A nanobody against a bacterial nucleotidyltransferase domain

The target was a bacterial protein containing a nucleotidyltransferase domain, and the chain used here may represent only part of it.

Target sequence: MTAPVKQIDIKPEELQAVRKILEKHVPEFDVCAFGSRVQWKASRTSDLDLVVMTDKPLSLLQLIDLKEDFSNSDLSFKVDLVDWGATSENFKKIIEKQAVLIHKGNSK

The binder was a nanobody of 113 residues, numbered sequentially along the chain and not by an antibody convention.

Starting sequence: DVQLQASGGGSVQAGGSLRLSCVASQNLSIRFFLGWYRQVPGSQRERVALINNGQKDYAGSVEGRFTISRDNAKNSIYLQMNNLKPEDSAVYYCRALYSRSYWGQGTQVTVSS

This is the structural model for those sequences.
């Protein structure tokens, strides 16, 4: 049985807060969660692992502004951001096996 | 927790140079955003220079005059400031950002005309 678990192990209000920050900074990109919060191995203090599904790496300014808003948020966990376009092929394979879409990019 | 110690400020004439240093209490991974910020009393702190994984960015007002660099062996970042102008006068702060933000105490730079 390989039925995927598509839900993410965070509270609905936390997911809303995350999506609001993502829409502000990277509205054009799909963003997926991976790691312990999608594999149901998270503790209360586990980071939320996110990957921005870029073709080319985000600019330094885009990435730091995004990280700053997460750092200043009231979330109970820290957010660890991965840039798909700057990620190794081996790590991409790991992410793809577990990725859960949490923000849909507004592209054509 | 990370502690940051900034130093190297001082007074110089316009056109002069200064080098700021910031030493971290521990090794920081290349994934940290390290940077210099500055603040004039009554204004918001502004971003001056950033470095992350070898990539650098500068505020337009300092581009071509300031250079940020990192020495991993010494747990340090630097800001080389050349051709200083009176409008560069401010308190300069170093910052390390990963999931949370760590700030050094400021070092004053004063540029006289």
């Amino acid at each position: 049985m390989t039925a995927p678990v598509k839900q993410i192990d965070i509270k609905p209000e936390e997911l809303q807060a995350v999506r609001k920050i993502l829409e502000k900074h990277v509205p054009e990109f799909d963003v997926c969660a991976f790691g312990s919060r999608v594999q149901w191995k998270a503790s209360r203090t586990s980071d939320l692992d996110l990957v921005v599904m870029t073709d080319k790496p985000l600019s330094l300014l885009q990435l730091i502004d995004l990280k700053e808003d997460f750092s200043n948020s009231d979330l109970s966990f820290k957010v660890d951001l991965v840039d798909w376009g700057a990620t190794s092929e081996n790590f991409k394979k790991i992410i793809e096996k577990q990725a859960v879409l949490i923000h849909k990019g507004n592209s054509k | 927790d990370v502690q940051l110690q900034a130093s190297g400020g001082g007074s110089v004439q316009a056109g002069g140079s200064l080098r700021l240093s910031c030493v971290a209490s521990q090794n920081l991974s290349i994934r940290f955003f390290l940077g210099w910020y500055r603040q004039v009393p009554g204004s918001q702190r502004e971003r001056v220079a950033l470095i992350n994984n070898g990539q650098k960015d500068y505020a337009g007002s300092v581009e071509g005059r300031f250079t940020i660099s990192r020495d991993n062996a010494k747990n340090s970042i630097y800001l080389q400031m050349n051709n200083l102008k009176p409008e560069d006068s401010a308190v300069y702060y170093c910052r390390a950002l990963y999931s949370r933000s760590y700030w050094g105490q400021g070092t004053q730079v004063t540029v006289s005309s």

The site centred on a target helix that presented hydrophobic Leu60, Leu61, Leu63 and Ile64, followed by charged Lys67 and Glu68. Nearby lay Lys78 in a loop and Asp80 in a strand. At the start, the binder's CDR1 and CDR2 covered the hydrophobic stretch, while CDR3 extended from Ile64 to Lys78 and Asp80. All structures, and all gains, losses and ties in binding, are computed estimates and were not measured. Each round modified the best design so far, called the parent sequence.

Round 1. N52F likely made the binder neither tighter nor looser than the parent sequence. In CDR2, Asn52 had rested against the target's Leu60, and the phenylalanine reached Leu63 as well. An aromatic ring suits a leucine surface, but the wider contact brought no clear predicted benefit, and the replacement was not kept.

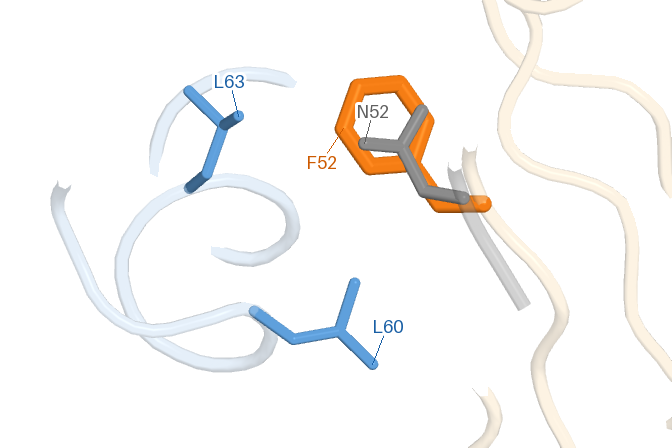
N52F beside the target's Leu60 and Leu63, with the old side chain in gray, the new one in orange and target residues in blue. Only one of the repeated predictions is pictured each time, with dashes for its possible hydrogen bonds; the text follows the consensus of the predictions, so the two can differ.

Round 2. According to the prediction, F33I and N52Y together made the binder better at holding the target. Ile33 in CDR1 met the same target residues as the phenylalanine had: Leu60, Leu63, Ile64 and Lys67. Tyr52 added Leu63 to its Leu60 contact, and the binder's Arg31 gained a salt bridge with Asp80. A smaller side chain at 33 may have left room for a ring at 52, but neither replacement could be credited alone. Both were carried forward.

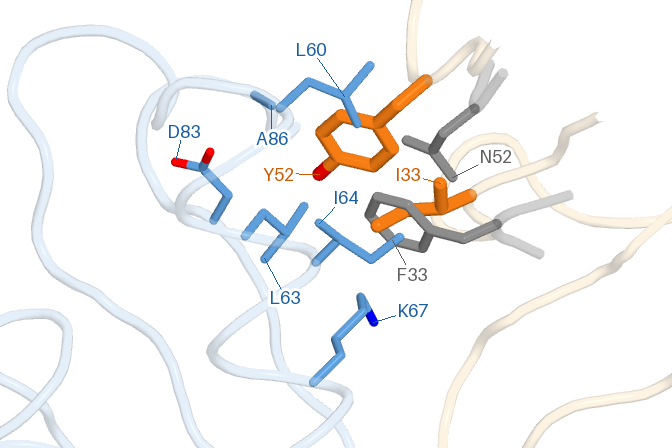
F33I and N52Y with the target's Leu60, Leu63, Ile64, Lys67, Asp83 and Ala86.

Round 3. The predicted binding outcome for Y52H, compared with the parent sequence, was a wash. Histidine lay against the target's Leu60 and Leu63 just as tyrosine had, which suggested that a smaller polar ring could do the same work at this stage. Tyr52 stayed.

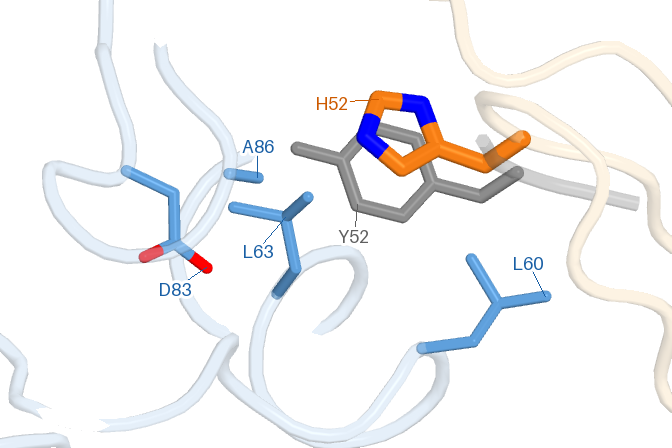
Y52H with the target's Leu60, Leu63, Asp83 and Ala86.

Round 4. The computed affinity conferred by L97I trailed that of the parent sequence. Leu97 in CDR3 had touched the target's Ile64 and Lys67, whereas isoleucine kept only Ile64. The two are isomers, but isoleucine branches nearer the backbone, a shape that probably fitted less well along the lysine's hydrocarbon stem. Leu97 was retained.

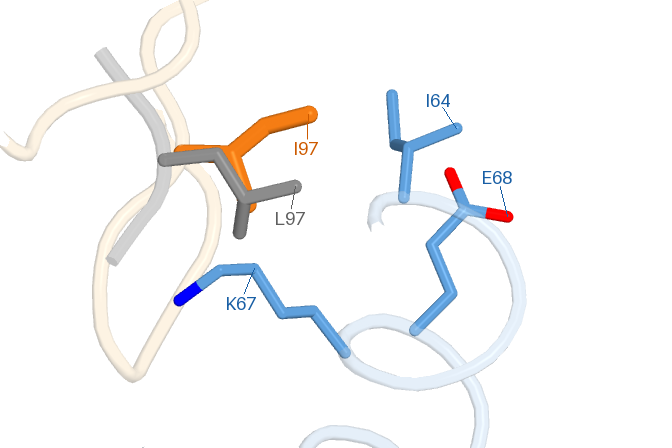
L97I with the target's Ile64, Lys67 and Glu68.

Round 5. S99T likely made the nanobody a tighter binder than the parent sequence. Ser99 in CDR3 had leaned on the target's Lys78, and threonine touched both Lys78 and Asp80. Its extra methyl group plausibly filled a little more space while preserving a hydroxyl suited to these charged surroundings. Thr99 entered the parent sequence.

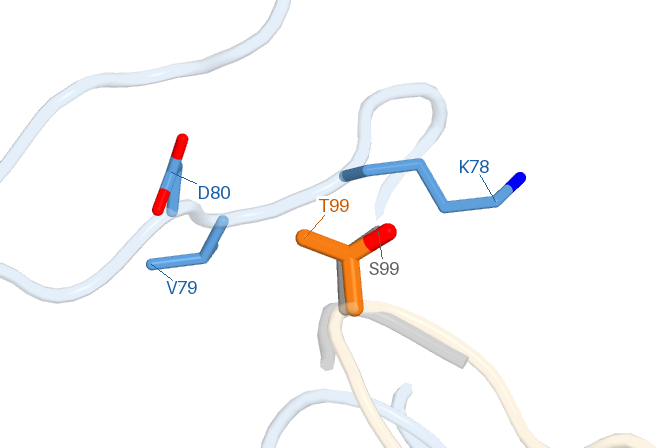
S99T with the target's Lys78, Val79 and Asp80.

Round 6. According to the prediction, Y98K and T99L together made the binder much worse at holding the target. Tyr98 in CDR3 had formed a hydrogen bond with the target's Asp80, but lysine, despite its positive charge, only grazed Lys67. Leu99 kept the contacts with Lys78 and Asp80, and the binder's framework Arg47 exchanged Ile64 for Leu61. The lost hydrogen bond and a hydrophobic leucine among charges were both possible causes, and the pair was discarded.

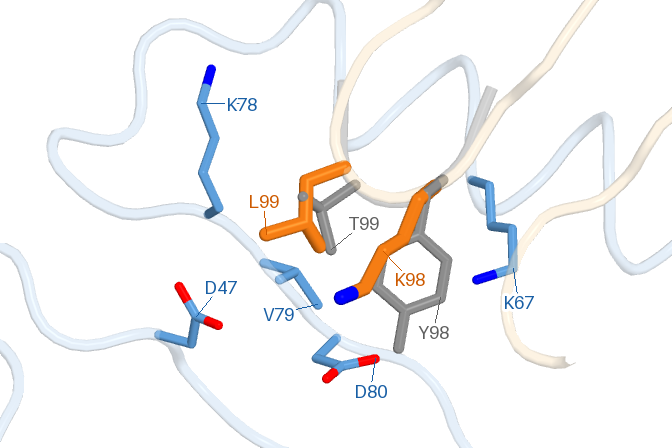
Y98K and T99L with the target's Asp47, Lys67, Lys78, Val79 and Asp80.

Round 7. For D57I, the predicted result against the parent sequence was a loss. Asp57 in CDR2 had touched the target's Leu61, and isoleucine covered Leu60 too, while the binder's Tyr37 and Leu97 gained contacts with Glu68. However, Ile33 lost the target's Leu63 and Leu50 lost Leu60. The added hydrophobic group may have disturbed its neighbours' fit on the helix, and Asp57 remained.

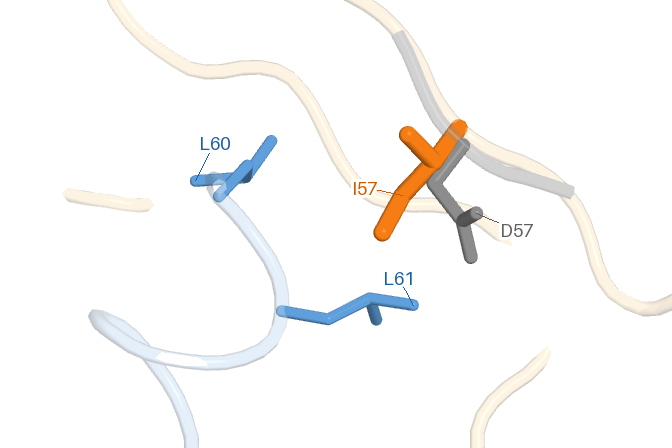
D57I with the target's Leu60 and Leu61.

Round 8. The modelled affinity conferred by Y98R exceeded that of the parent sequence. The tyrosine's hydrogen bond to the target's Asp80 became a salt bridge, and the binder's Thr99 gained contact with Val79. Arginine's broad guanidinium group pairs well with a carboxylate, which apparently outweighed the loss of the binder Arg47's contact with Ile64 and salt bridge with Asp65. Arg98 was carried forward.

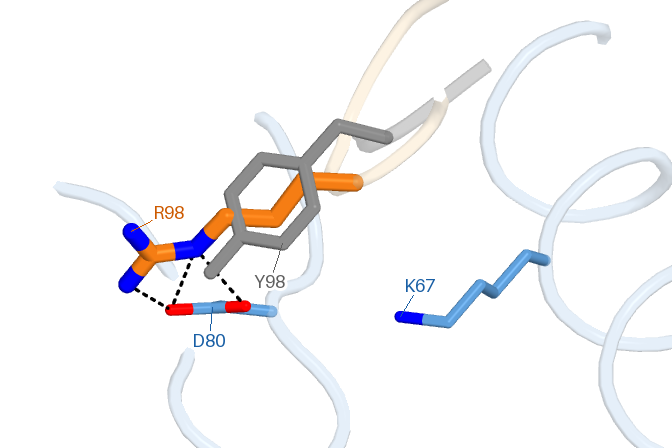
Y98R with the target's Lys67 and Asp80.

Round 9. I33W likely made the nanobody a far looser binder than the parent sequence. Ile33 had sat among the target's Leu60, Leu63, Ile64 and Lys67, but with tryptophan the complex could not be modelled reliably. The bulky indole may have overfilled this central space, although there was no dependable structure to show it. Ile33 was kept.

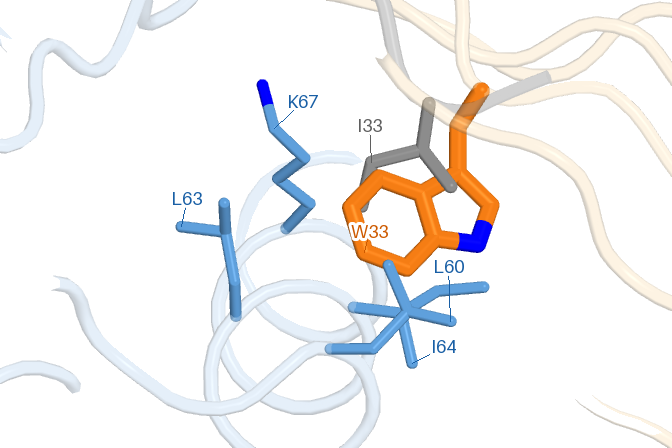
I33W with the target's Leu60, Leu63, Ile64 and Lys67.

Round 10. According to the prediction, I33Y left the binder much less able to hold the target. The isoleucine's fit against the helix again gave way to an uncertain binding arrangement. Phenylalanine had been accommodated here in the starting design, so a ring was not excluded in itself. Tyrosine's hydroxyl, or crowding with the Tyr52 acquired since, might have made the difference. The parent sequence was unchanged.

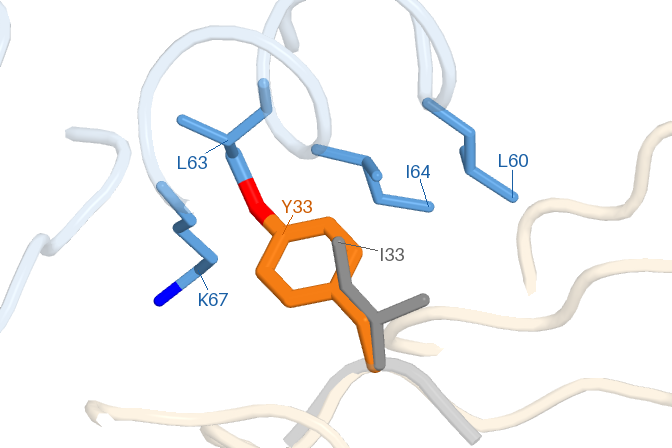
I33Y with the target's Leu60, Leu63, Ile64 and Lys67.

Round 11. The computed outcome for R98S, with the parent sequence as the reference, was a large loss. The salt bridge to the target's Asp80 disappeared, and serine merely brushed Lys67. A short, neutral side chain presumably could not span the distance to the carboxylate. Arg98 stayed.

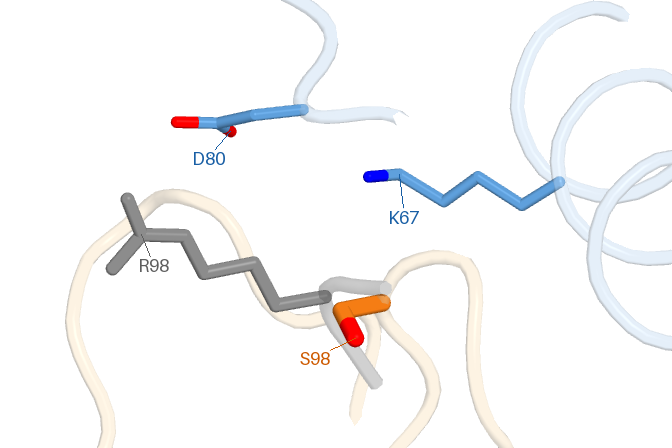
R98S with the target's Lys67 and Asp80.

Round 12. The predicted affinity conferred by I30F far exceeded that of the parent sequence. Ile30 in CDR1 had made only glancing contact with the target's Ala86, whereas phenylalanine settled against Phe91. The binder's Arg31 gained a salt bridge with Asp49 and side-chain packing with Asp80, and Arg47 reached Leu61. In exchange, Ile33 lost Leu60, Asp57 lost Leu61 and Thr99 lost Val79. The meeting of aromatic rings probably anchored CDR1 and helped position Arg31 among the aspartates. Phe30 joined the parent sequence.

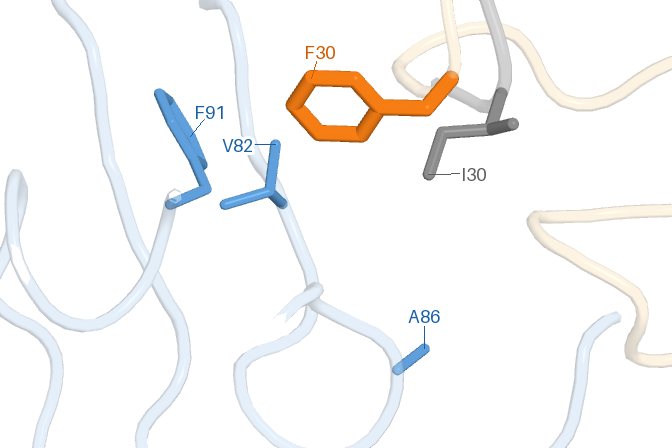
I30F with the target's Val82, Ala86 and Phe91.

Round 13. Y52F likely loosened binding greatly relative to the parent sequence. By now Tyr52 touched the target's Asp83 and Ala86 as well as Leu60 and Leu63, and formed a hydrogen bond with the Asp83 backbone. Phenylalanine kept only the leucines, and the binder's Arg31 lost its Asp49 salt bridge and its packing against Asp80 and Val82. The hydroxyl therefore seemed to secure this side of the interface, in keeping with the bare ring's lack of benefit in round 1. Tyr52 was retained.

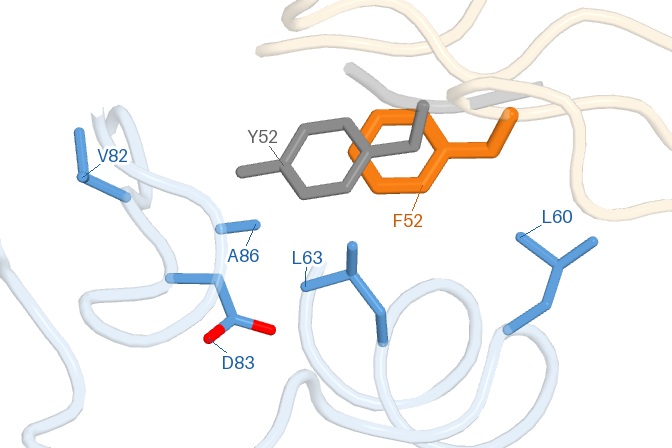
Y52F with the target's Leu60, Leu63, Val82, Asp83 and Ala86.

Round 14. According to the prediction, T99S made the binder much worse at holding the target. Thr99 had touched the target's Lys78 and Asp80, with its backbone hydrogen-bonded to Ser71. Serine kept Asp80 and found a hydrogen bond to the target's Asp47, but gave up Lys78 and Ser71. As in round 5, the methyl group appeared to help seat CDR3, and Thr99 remained.

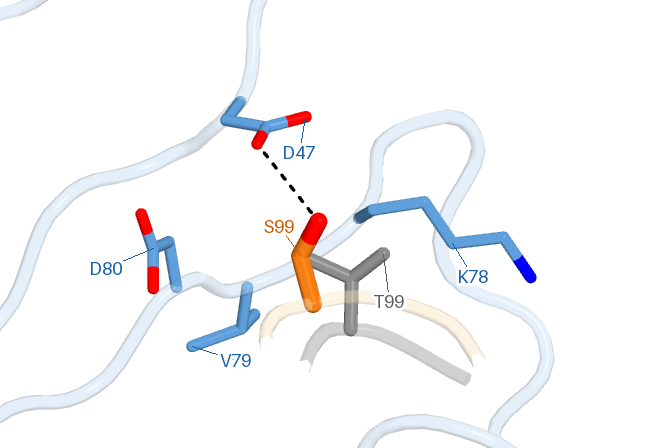
T99S with the target's Asp47, Lys78, Val79 and Asp80.

Round 15. Against the parent sequence, the predicted outcome for S29N was a wash. Neither residue at this CDR1 position made lasting contact with the target, which probably explained the tolerance, although the binder's Arg31 lost touch with Phe91. The replacement was not adopted.

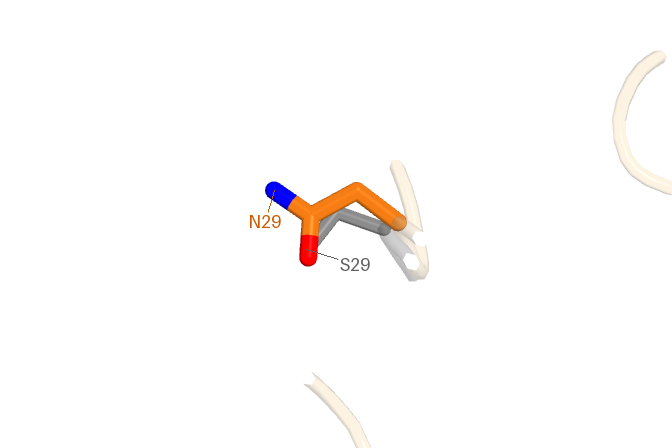
S29N, with no target residue near enough to be drawn.

Round 16. The computed affinity conferred by R98L fell far below that of the parent sequence. Leucine could not reproduce the salt bridge with the target's Asp80 and made only a backbone hydrogen bond to Lys67. The binder's Arg31 also lost its Asp49 salt bridge and its packing against Asp80 and Val82. Ile33, Arg47 and Asp57 gained contacts with the hydrophobic helix, but these apparently did not compensate. Arg98 was kept.

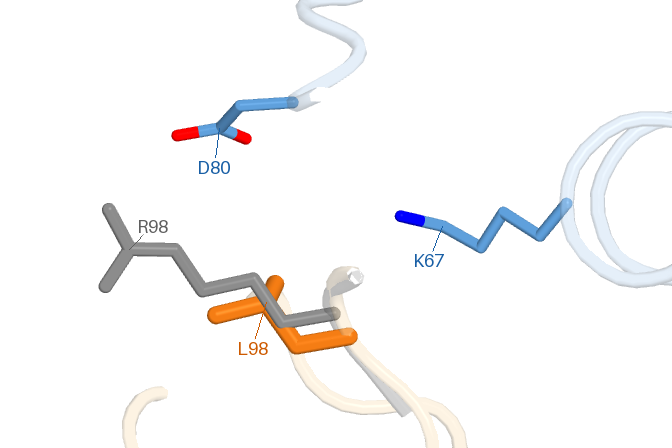
R98L with the target's Lys67 and Asp80.

Round 17. R95K likely left the binder about as tight as the parent sequence. Lysine preserved this CDR3 position's salt bridge with the target's Glu68, while the binder's Leu97 gained contact with Glu68 and Arg31 lost Phe91. Either positive side chain seemed adequate here, and Arg95 stayed.

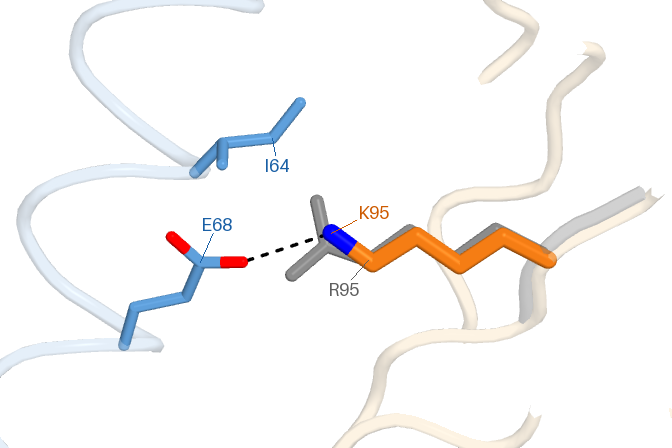
R95K with the target's Ile64 and Glu68.

The best design was the one from round 12, carrying I30F, F33I, N52Y, Y98R and S99T. It was predicted to bind far better than the starting nanobody, through a confidently modelled interface.

Final sequence: DVQLQASGGGSVQAGGSLRLSCVASQNLSFRFILGWYRQVPGSQRERVALIYNGQKDYAGSVEGRFTISRDNAKNSIYLQMNNLKPEDSAVYYCRALRTRSYWGQGTQVTVSS

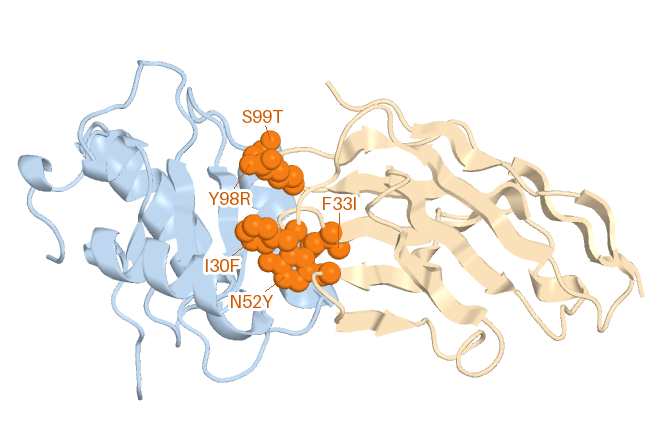
The whole final complex, with the target in pale blue, the binder in pale orange and the side chains that differ from the start as orange spheres.

The predictions favoured a binder that covered the target's hydrophobic helix with compact side chains and also engaged the aspartates beside it. Ile33 and Leu97 suited the surface around Ile64 and Lys67, and Phe30 supplied an aromatic partner for the target's Phe91. Position 52 needed a ring against Leu60 and Leu63 together with a polar group able to reach the Asp83 backbone, as tyrosine provided. Arg98 paired with Asp80, Arg31 bridged Asp49 and Asp80, and Thr99 fitted beside Lys78, while either arginine or lysine at 95 served Glu68. The models argued against tryptophan or tyrosine at 33, isoleucine at 57 or 97, removal of the hydroxyl at 52 or the methyl at 99, and any side chain at 98 that failed to engage Asp80.